Client: Which surface of the target does the binder cover? The target is ketopantoate hydroxymethyltransferase from Brevibacillus: MLTDHLLEGQANALESAFYSAEVELDDKIVPVSLLKIRQSVDKVTFLIRLSASMTGIVTKCIVKDVNGQVVWEDCLQMEKPNREITLSIPIELQWKAGE

The starting minibinder is: DYVMSFSFTFDQKEEKVVIRANDRVQELPNVAKDMPLKEVIRKQIEFLKAFAKNNPGKKGMAQYLIDYNESQL

Co-folded model of the target and the binder:
């Protein structure tokens, strides 16, 4: 019972932390779309969408909070084609009951 | 599409907490099935602090989770 409250509160904190997104594309930081999908009380997925017109090499994914502080940074090496690409960050805060 | 996954699992049967970040796995053992909730919260805070130290790019996210857990003590 109390465990669901803790898990829900943690998911709420994550949603607050993930406010805006940027990527490093061809050595330039550009803003990108951030979508939040709350799948349950304890699961949230963040989607970062790179439009079809964005092409080049993506080397960083950055998420900032409302104050502009970086809360998530990940390095990658992705050649972005001339089509929409979604970067997905599924975060699961799970409770597996004893059996 | 490209996936950068993170999961945080409290497993009552195995009496542990498992954190997965992409291919990296960290476990916090000795989380007893009947452990008082505040003791669980303290262990989670300890683990999140270690996670932040080992994953500096995710320190800000970890701090949001630490702050929430501290508020529940």
């Amino acid at each position: 019972m109390l465990t669901d409250h803790l898990l829900e509160g943690q998911a709420n904190a994550l949603e607050s932390a993930f406010y805006s997104a940027e990527v490093e594309l061809d050595d330039k930081i550009v803003p990108v779309s951030l979508l939040k999908i709350r799948q349950s009380v304890d699961k949230v997925t963040f989607l970062i969408r790179l439009s079809a017109s964005m092409t080049g090499i993506v080397t960083k994914c950055i998420v900032k909070d409302v104050n502009g502080q970086v809360v998530w940074e990940d390095c990658l090496q992705m050649e972005k084609p001339n089509r929409e690409i979604t970067l997905s960050i599924p975060i699961e805060l799970q409770w597996k009951a004893g059996e | 599409d490209y996936v950068m996954s993170f999961s945080f699992t409290f497993d009552q049967k195995e009496e542990k907490v498992v954190i997965r970040a992409n291919d990296r796995v960290q476990e916090l053992p000795n989380v007893a099935k009947d452990m008082p909730l505040k003791e669980v919260i303290r262990k989670q805070i300890e683990f999140l602090k270690a996670f932040a130290k080992n994953n500096p790019g995710k320190k800000g996210m970890a701090q949001y989770l630490i702050d929430y857990n501290e508020s529940q003590l």

Consultant: It covers a strand edge and the neighbouring helical surface. The binder's N-terminal stretch and first strand pair with the target from T86 to K96, while its second helix lies across the target's H5 to F18 region. All structures and outcomes here are computed predictions, not laboratory measurements.

Client: Is Y2L/M61K/Y64I likely to harm binding?

Consultant: Yes, severe harm is predicted, with no reliable pose. The binder's Y2 rests against the target's L76 and L87, M61 nestles among the target's L14, F18 and W72, and Y64 hydrogen-bonds to the target's D65. A charge in that greasy pocket is a plausible cause, though the mutations cannot be separated.

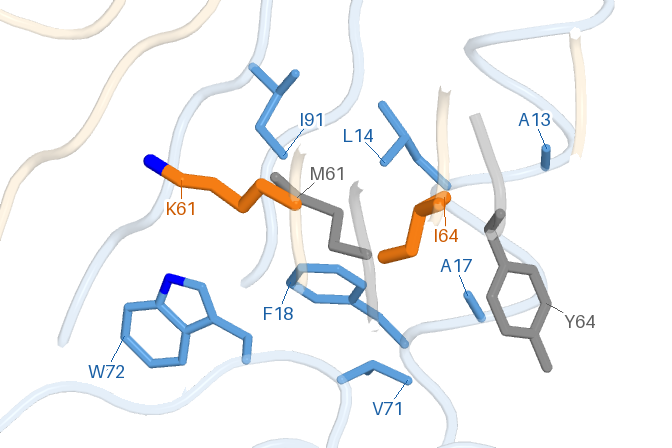
Y64I and M61K near the target's L14, A17, F18 and W72, with old side chains gray, new ones orange and target residues blue. Throughout, dashed lines are the polar contacts of just the one model drawn; the text counts only contacts that most of the models share.

Client: Assess whether F10W/Q72N damages binding.

Consultant: It doesn't; predicted binding is stable, and the start remains the running best. In the binder's first strand, W10 keeps phenylalanine's backbone bonds and its contact with the target's W95, suggesting room for a larger ring. In the second helix, position 72 trades a hydrogen bond to the target's H5 for contact with its L6.

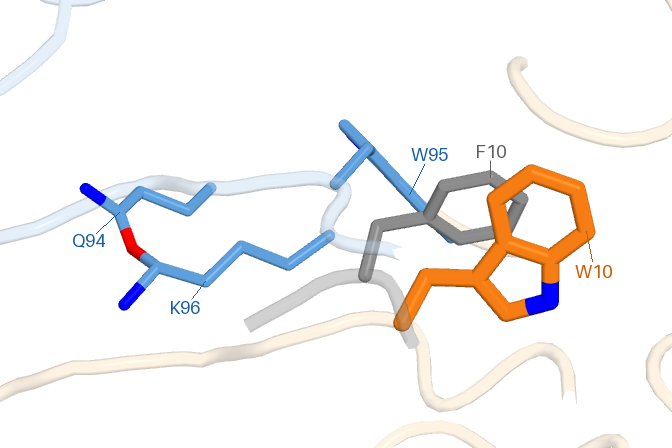
F10W beside the target's Q94, W95 and K96.

Client: What happens to affinity with L37V/L65W?

Consultant: Predicted affinity holds steady, so neither is kept. Shortening L37 in the binder's first helix loses contact with the target's L2. In the second helix, W65 still meets the target's Q10 and L14, adds a hydrogen bond to that Q10 and reaches its L93. Gains and losses may cancel.

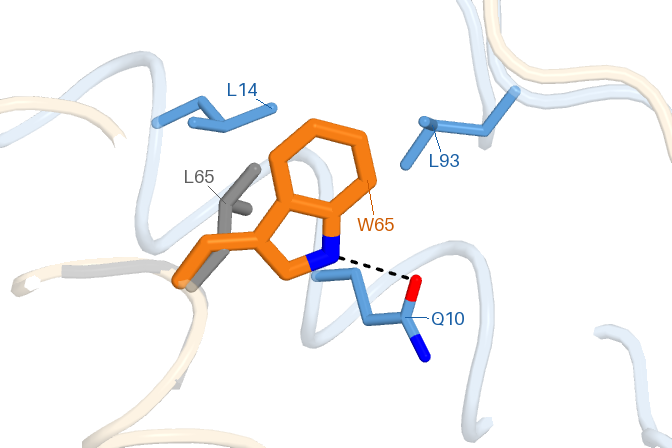
L65W with the target's Q10, L14 and L93.

Client: Is D1Q/L37K/L65F likely to be harmful?

Consultant: Yes, likely very harmful: no dependable pose emerges. The binder's D1 originally hydrogen-bonds to the backbone of the target's T86. Since position 65 can accommodate tryptophan, I suspect the lysine more than the phenylalanine, as it brings charge next to the target's nonpolar L2.

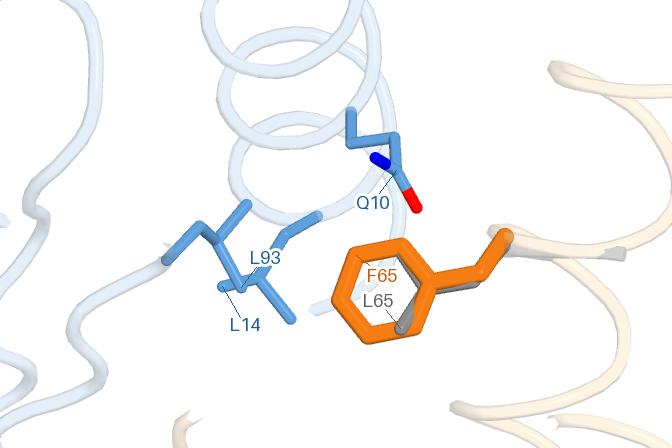
L65F with the target's Q10, L14 and L93.

Client: Assess whether G60S/Y68R damages binding.

Consultant: It does; predicted binding suffers badly, and the binder cannot be placed with confidence. Both sit in its second helix. G60 only grazes the target's V70 and V71, whereas Y68 lies over the target's L6, G9 and Q10 and bonds to its H5 backbone. Losing that flat ring may matter, but so might crowding from serine.

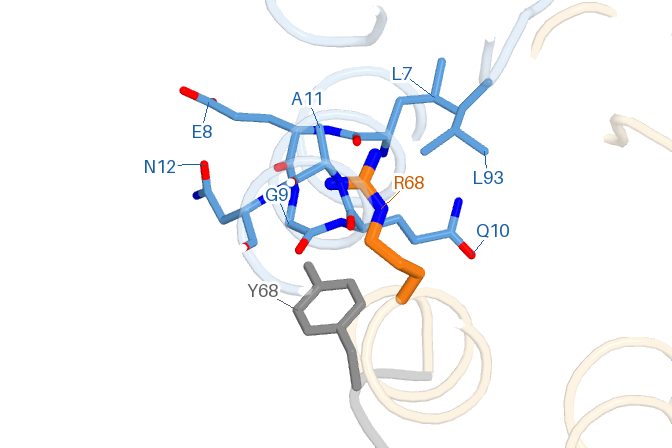
Y68R laid onto the earlier design's pose, near the target's G9, Q10 and L93.

Client: What happens to affinity with S5P/N69L?

Consultant: Predicted affinity rises, making this the running best. P5, just before the binder's first strand, keeps serine's contact with the target's P90 and may stiffen the chain. In the second helix, L69 gives up asparagine's hydrogen bond to the target's Q10 but still leans against it. The binder's L37 and V40 also gain contact with the target's W95. Either mutation could be responsible.

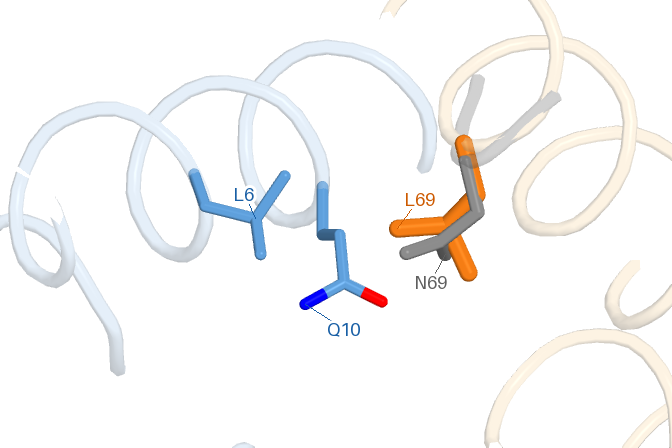
N69L beside the target's L6 and Q10.

Client: Is Y2K/M4K/Y64K likely to hurt that design?

Consultant: Yes, the predicted loss is large, with no trustworthy pose, so we discard it. The binder's Y2 covers the target's L76, M78 and L87, and M4 reaches its C61, D74 and I89. Lysines probably suit these largely nonpolar patches poorly, and the binder's Y64 ring disappears too.

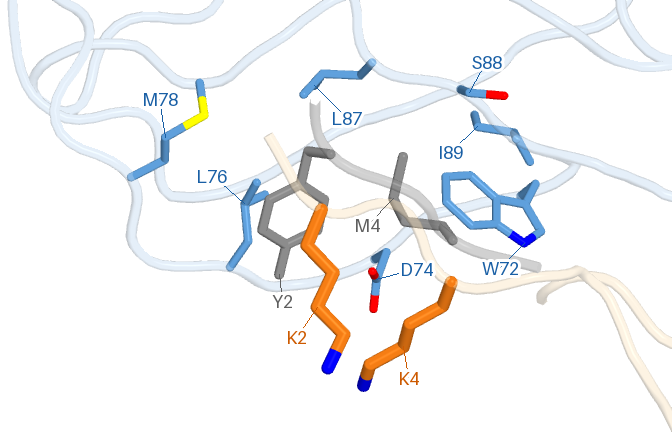
M4K and Y2K near the target's D74, L76, M78, L87 and I89.

Client: Assess whether F10H/M61L/Q72E damages binding.

Consultant: It does; predicted binding suffers greatly, and nothing is kept. The binder's L61 preserves methionine's contacts, and E72 adds a hydrogen bond to the target's H5. However, the binder's H10 touches the target's W95 without phenylalanine's backbone bonds, and F6 loses its bond to the target's E92. Loosened strand pairing may explain the drop.

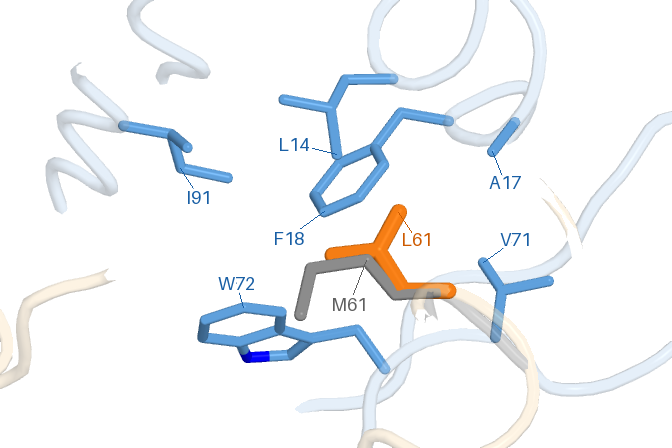
M61L among the target's L14, F18, V71 and W72.

Client: What happens to affinity with Y2N/F8L/V17L?

Consultant: Predicted affinity rises sharply, and this becomes the running best. The binder's N2 retains the target's L87 and S88 as partners but leaves its L76, M78 and T86. L8 keeps phenylalanine's backbone bonds to the target's E92 and Q94. Position 17, in the binder's second strand, has no lasting target contact before or after. These contacts don't explain the gain; a better-fitting binder core is one possibility.

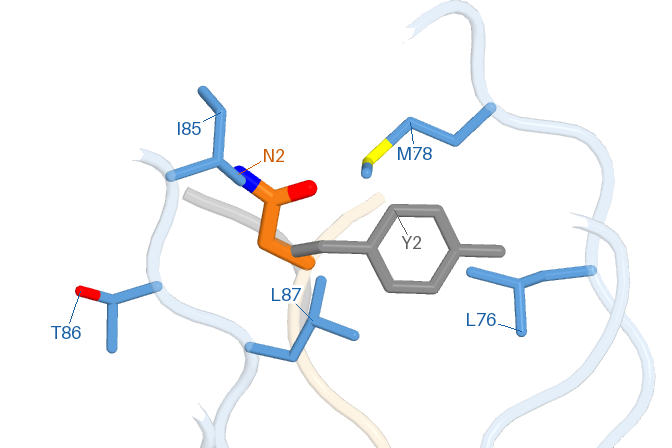
Y2N near the target's L76, M78, T86 and L87.

Client: Is Q12R/K13L/Y68W likely to be harmful?

Consultant: Yes, likely very harmful, so it is dropped. In the loop after the binder's first strand, R12 keeps its backbone bond to the target's K96 but loses glutamine's packing, while L13 gains contact with the target's G98 and E99. The binder's W68 loses tyrosine's hydrogen bond, and L69 and Q72 leave the target's L6. The bulkier ring may displace that helix end.

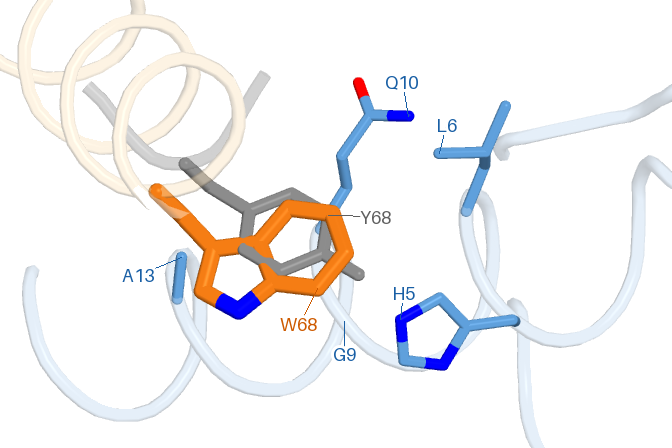
Y68W over the target's H5, L6, G9 and Q10.

Client: Assess whether T9V/Y64F damages binding.

Consultant: It does; predicted binding suffers, though less drastically, and the running best stands. Each mutation removes a hydroxyl. Packing at both sites survives, but the binder's position 9 loses its hydrogen bond to the target's Q94, and position 64 its bond to the target's D65. At least one of those bonds probably matters.

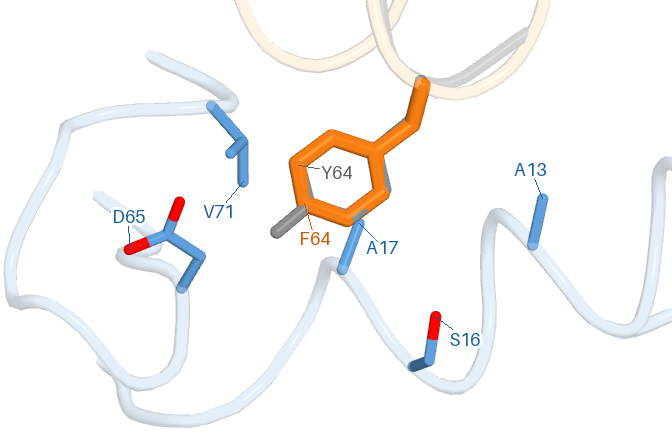
Y64F beside the target's A17, D65 and V71.

Client: What happens to affinity with F6H/V40A?

Consultant: Predicted affinity falls steeply and the pose shifts, so we keep neither. The binder's F6 lies against the target's W72 and I91 and pairs with its P90 and E92; histidine instead meets the target's L87. A40, in the binder's first helix, only brushes the target's W95, which valine touches properly. Both changes plausibly weaken hydrophobic anchoring.

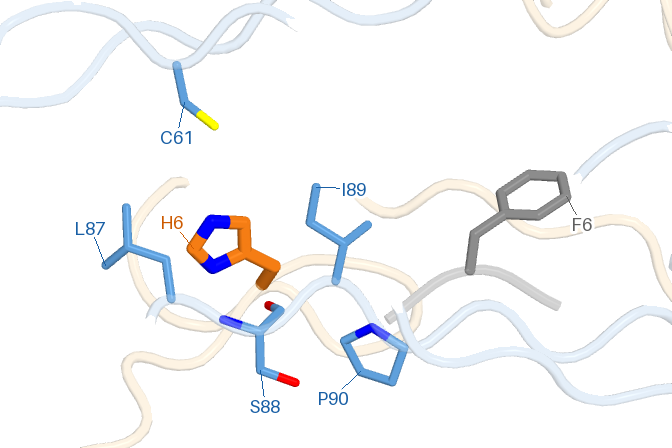
F6H with the old binder laid onto the new pose, near the target's L87, I89 and P90.

Client: Is F6Y/L69Y likely to be harmful?

Consultant: Yes, a large loss is expected, with a shifted pose, and it is set aside. The binder's Y69 keeps leucine's contacts and adds a hydrogen bond to the target's Q10, but Y6 holds no stable target contact. Together with the histidine result, this suggests that the site beside the target's W72 and I91 dislikes polar rings, although neither substitution appears alone.

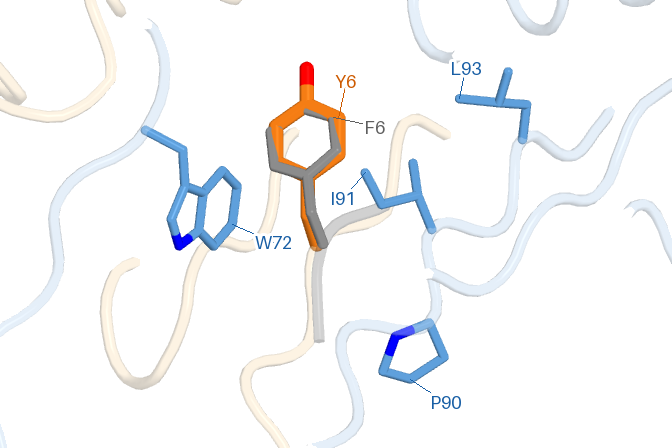
F6Y near the target's W72, P90, I91 and L93.

Client: Assess whether P5L/L37V/Y68F damages binding.

Consultant: It doesn't; predicted binding is stable, leaving the running best unchanged. The binder's L5 keeps the target's P90 and adds its E92, and V37 still reaches the target's L2 and W95. F68 loses the hydrogen bond to the target's H5 but covers the same surface as tyrosine, so ring shape seems more important there than the hydroxyl.

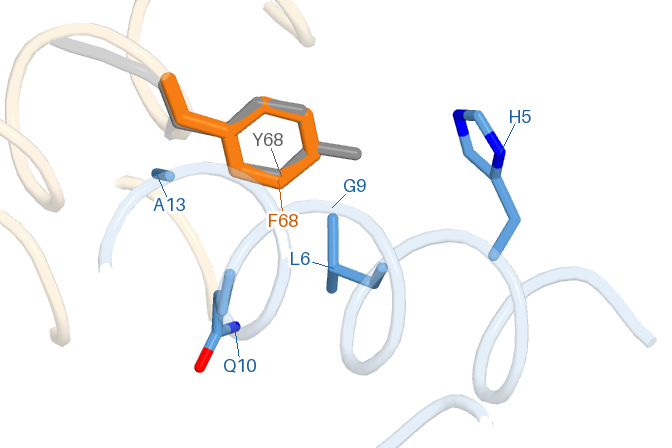
Y68F over the target's H5, L6, G9 and Q10.

Client: What happens to affinity with L8P/L65Y?

Consultant: Predicted affinity falls steeply, with no credible pose, and neither is retained. Proline lacks the amide hydrogen that the binder's L8 uses in pairing with the target's strand at E92 and Q94, making it the likelier cause. Tyrosine at binder position 65, facing the target's Q10 and L14, may also contribute.

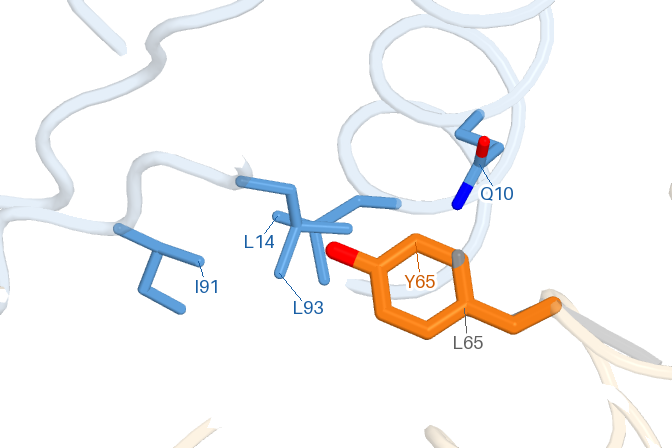
L65Y near the target's Q10, L14, I91 and L93.

Client: Is L8N/F10V/Y68M likely to be harmful?

Consultant: Yes, likely very harmful, and the binder docks differently. Its positions 8 and 10 lose their backbone pairing, with V10 now beside the target's E84. The binder's M68 keeps the target's G9 and Q10 and gains its A13, but leaves its H5 and L6. Polar or smaller side chains may unsettle the strand, though the lost ring at 68 could share the blame.

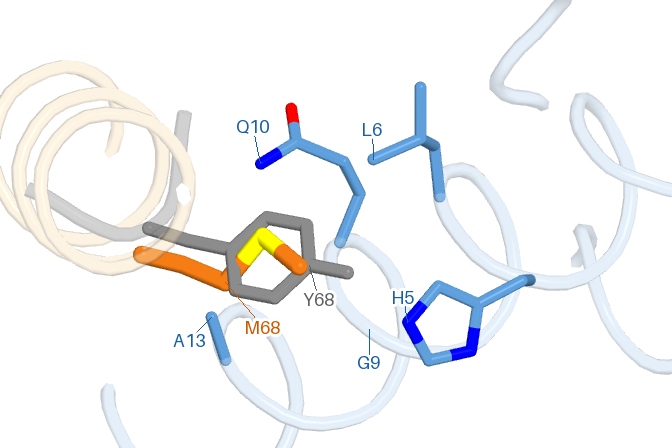
Y68M near the target's H5, L6, G9, Q10 and A13.

Client: Which design comes out best overall?

Consultant: The one carrying Y2N/S5P/F8L/V17L/N69L, predicted to bind far better than the start, with a confidently modelled interface: DNVMPFSLTFDQKEEKLVIRANDRVQELPNVAKDMPLKEVIRKQIEFLKAFAKNNPGKKGMAQYLIDYLESQL

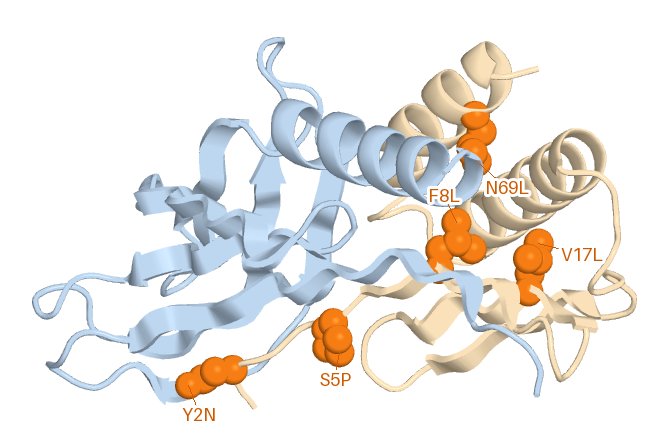
The final complex, with the target pale blue, the binder pale orange and side chains that differ from the start as orange spheres.

Client: What does this target want from a binder?

Consultant: The predictions favor continuous backbone pairing with the target from S88 to K96. Along that stretch of the binder, they favor methionine at 4, phenylalanine at 6, a nonpolar residue such as leucine at 8, threonine at 9, and phenylalanine or tryptophan at 10. Position 5 accepts proline or leucine, and position 2 needs no ring.

In the binder's helices, they favor nonpolar residues at 37 and 40 against the target's W95, methionine at 61 against its L14, F18 and W72, and tyrosine at 64 bonding to its D65. Facing the target's N-terminal helix, binder position 65 accepts leucine or tryptophan, 68 prefers tyrosine or phenylalanine, and 69 suits leucine.

They disfavor lysines against nonpolar patches, polar rings at binder position 6, proline within the paired strand, and arginine, tryptophan or methionine at binder position 68. Because every design combines mutations, each preference is an inference.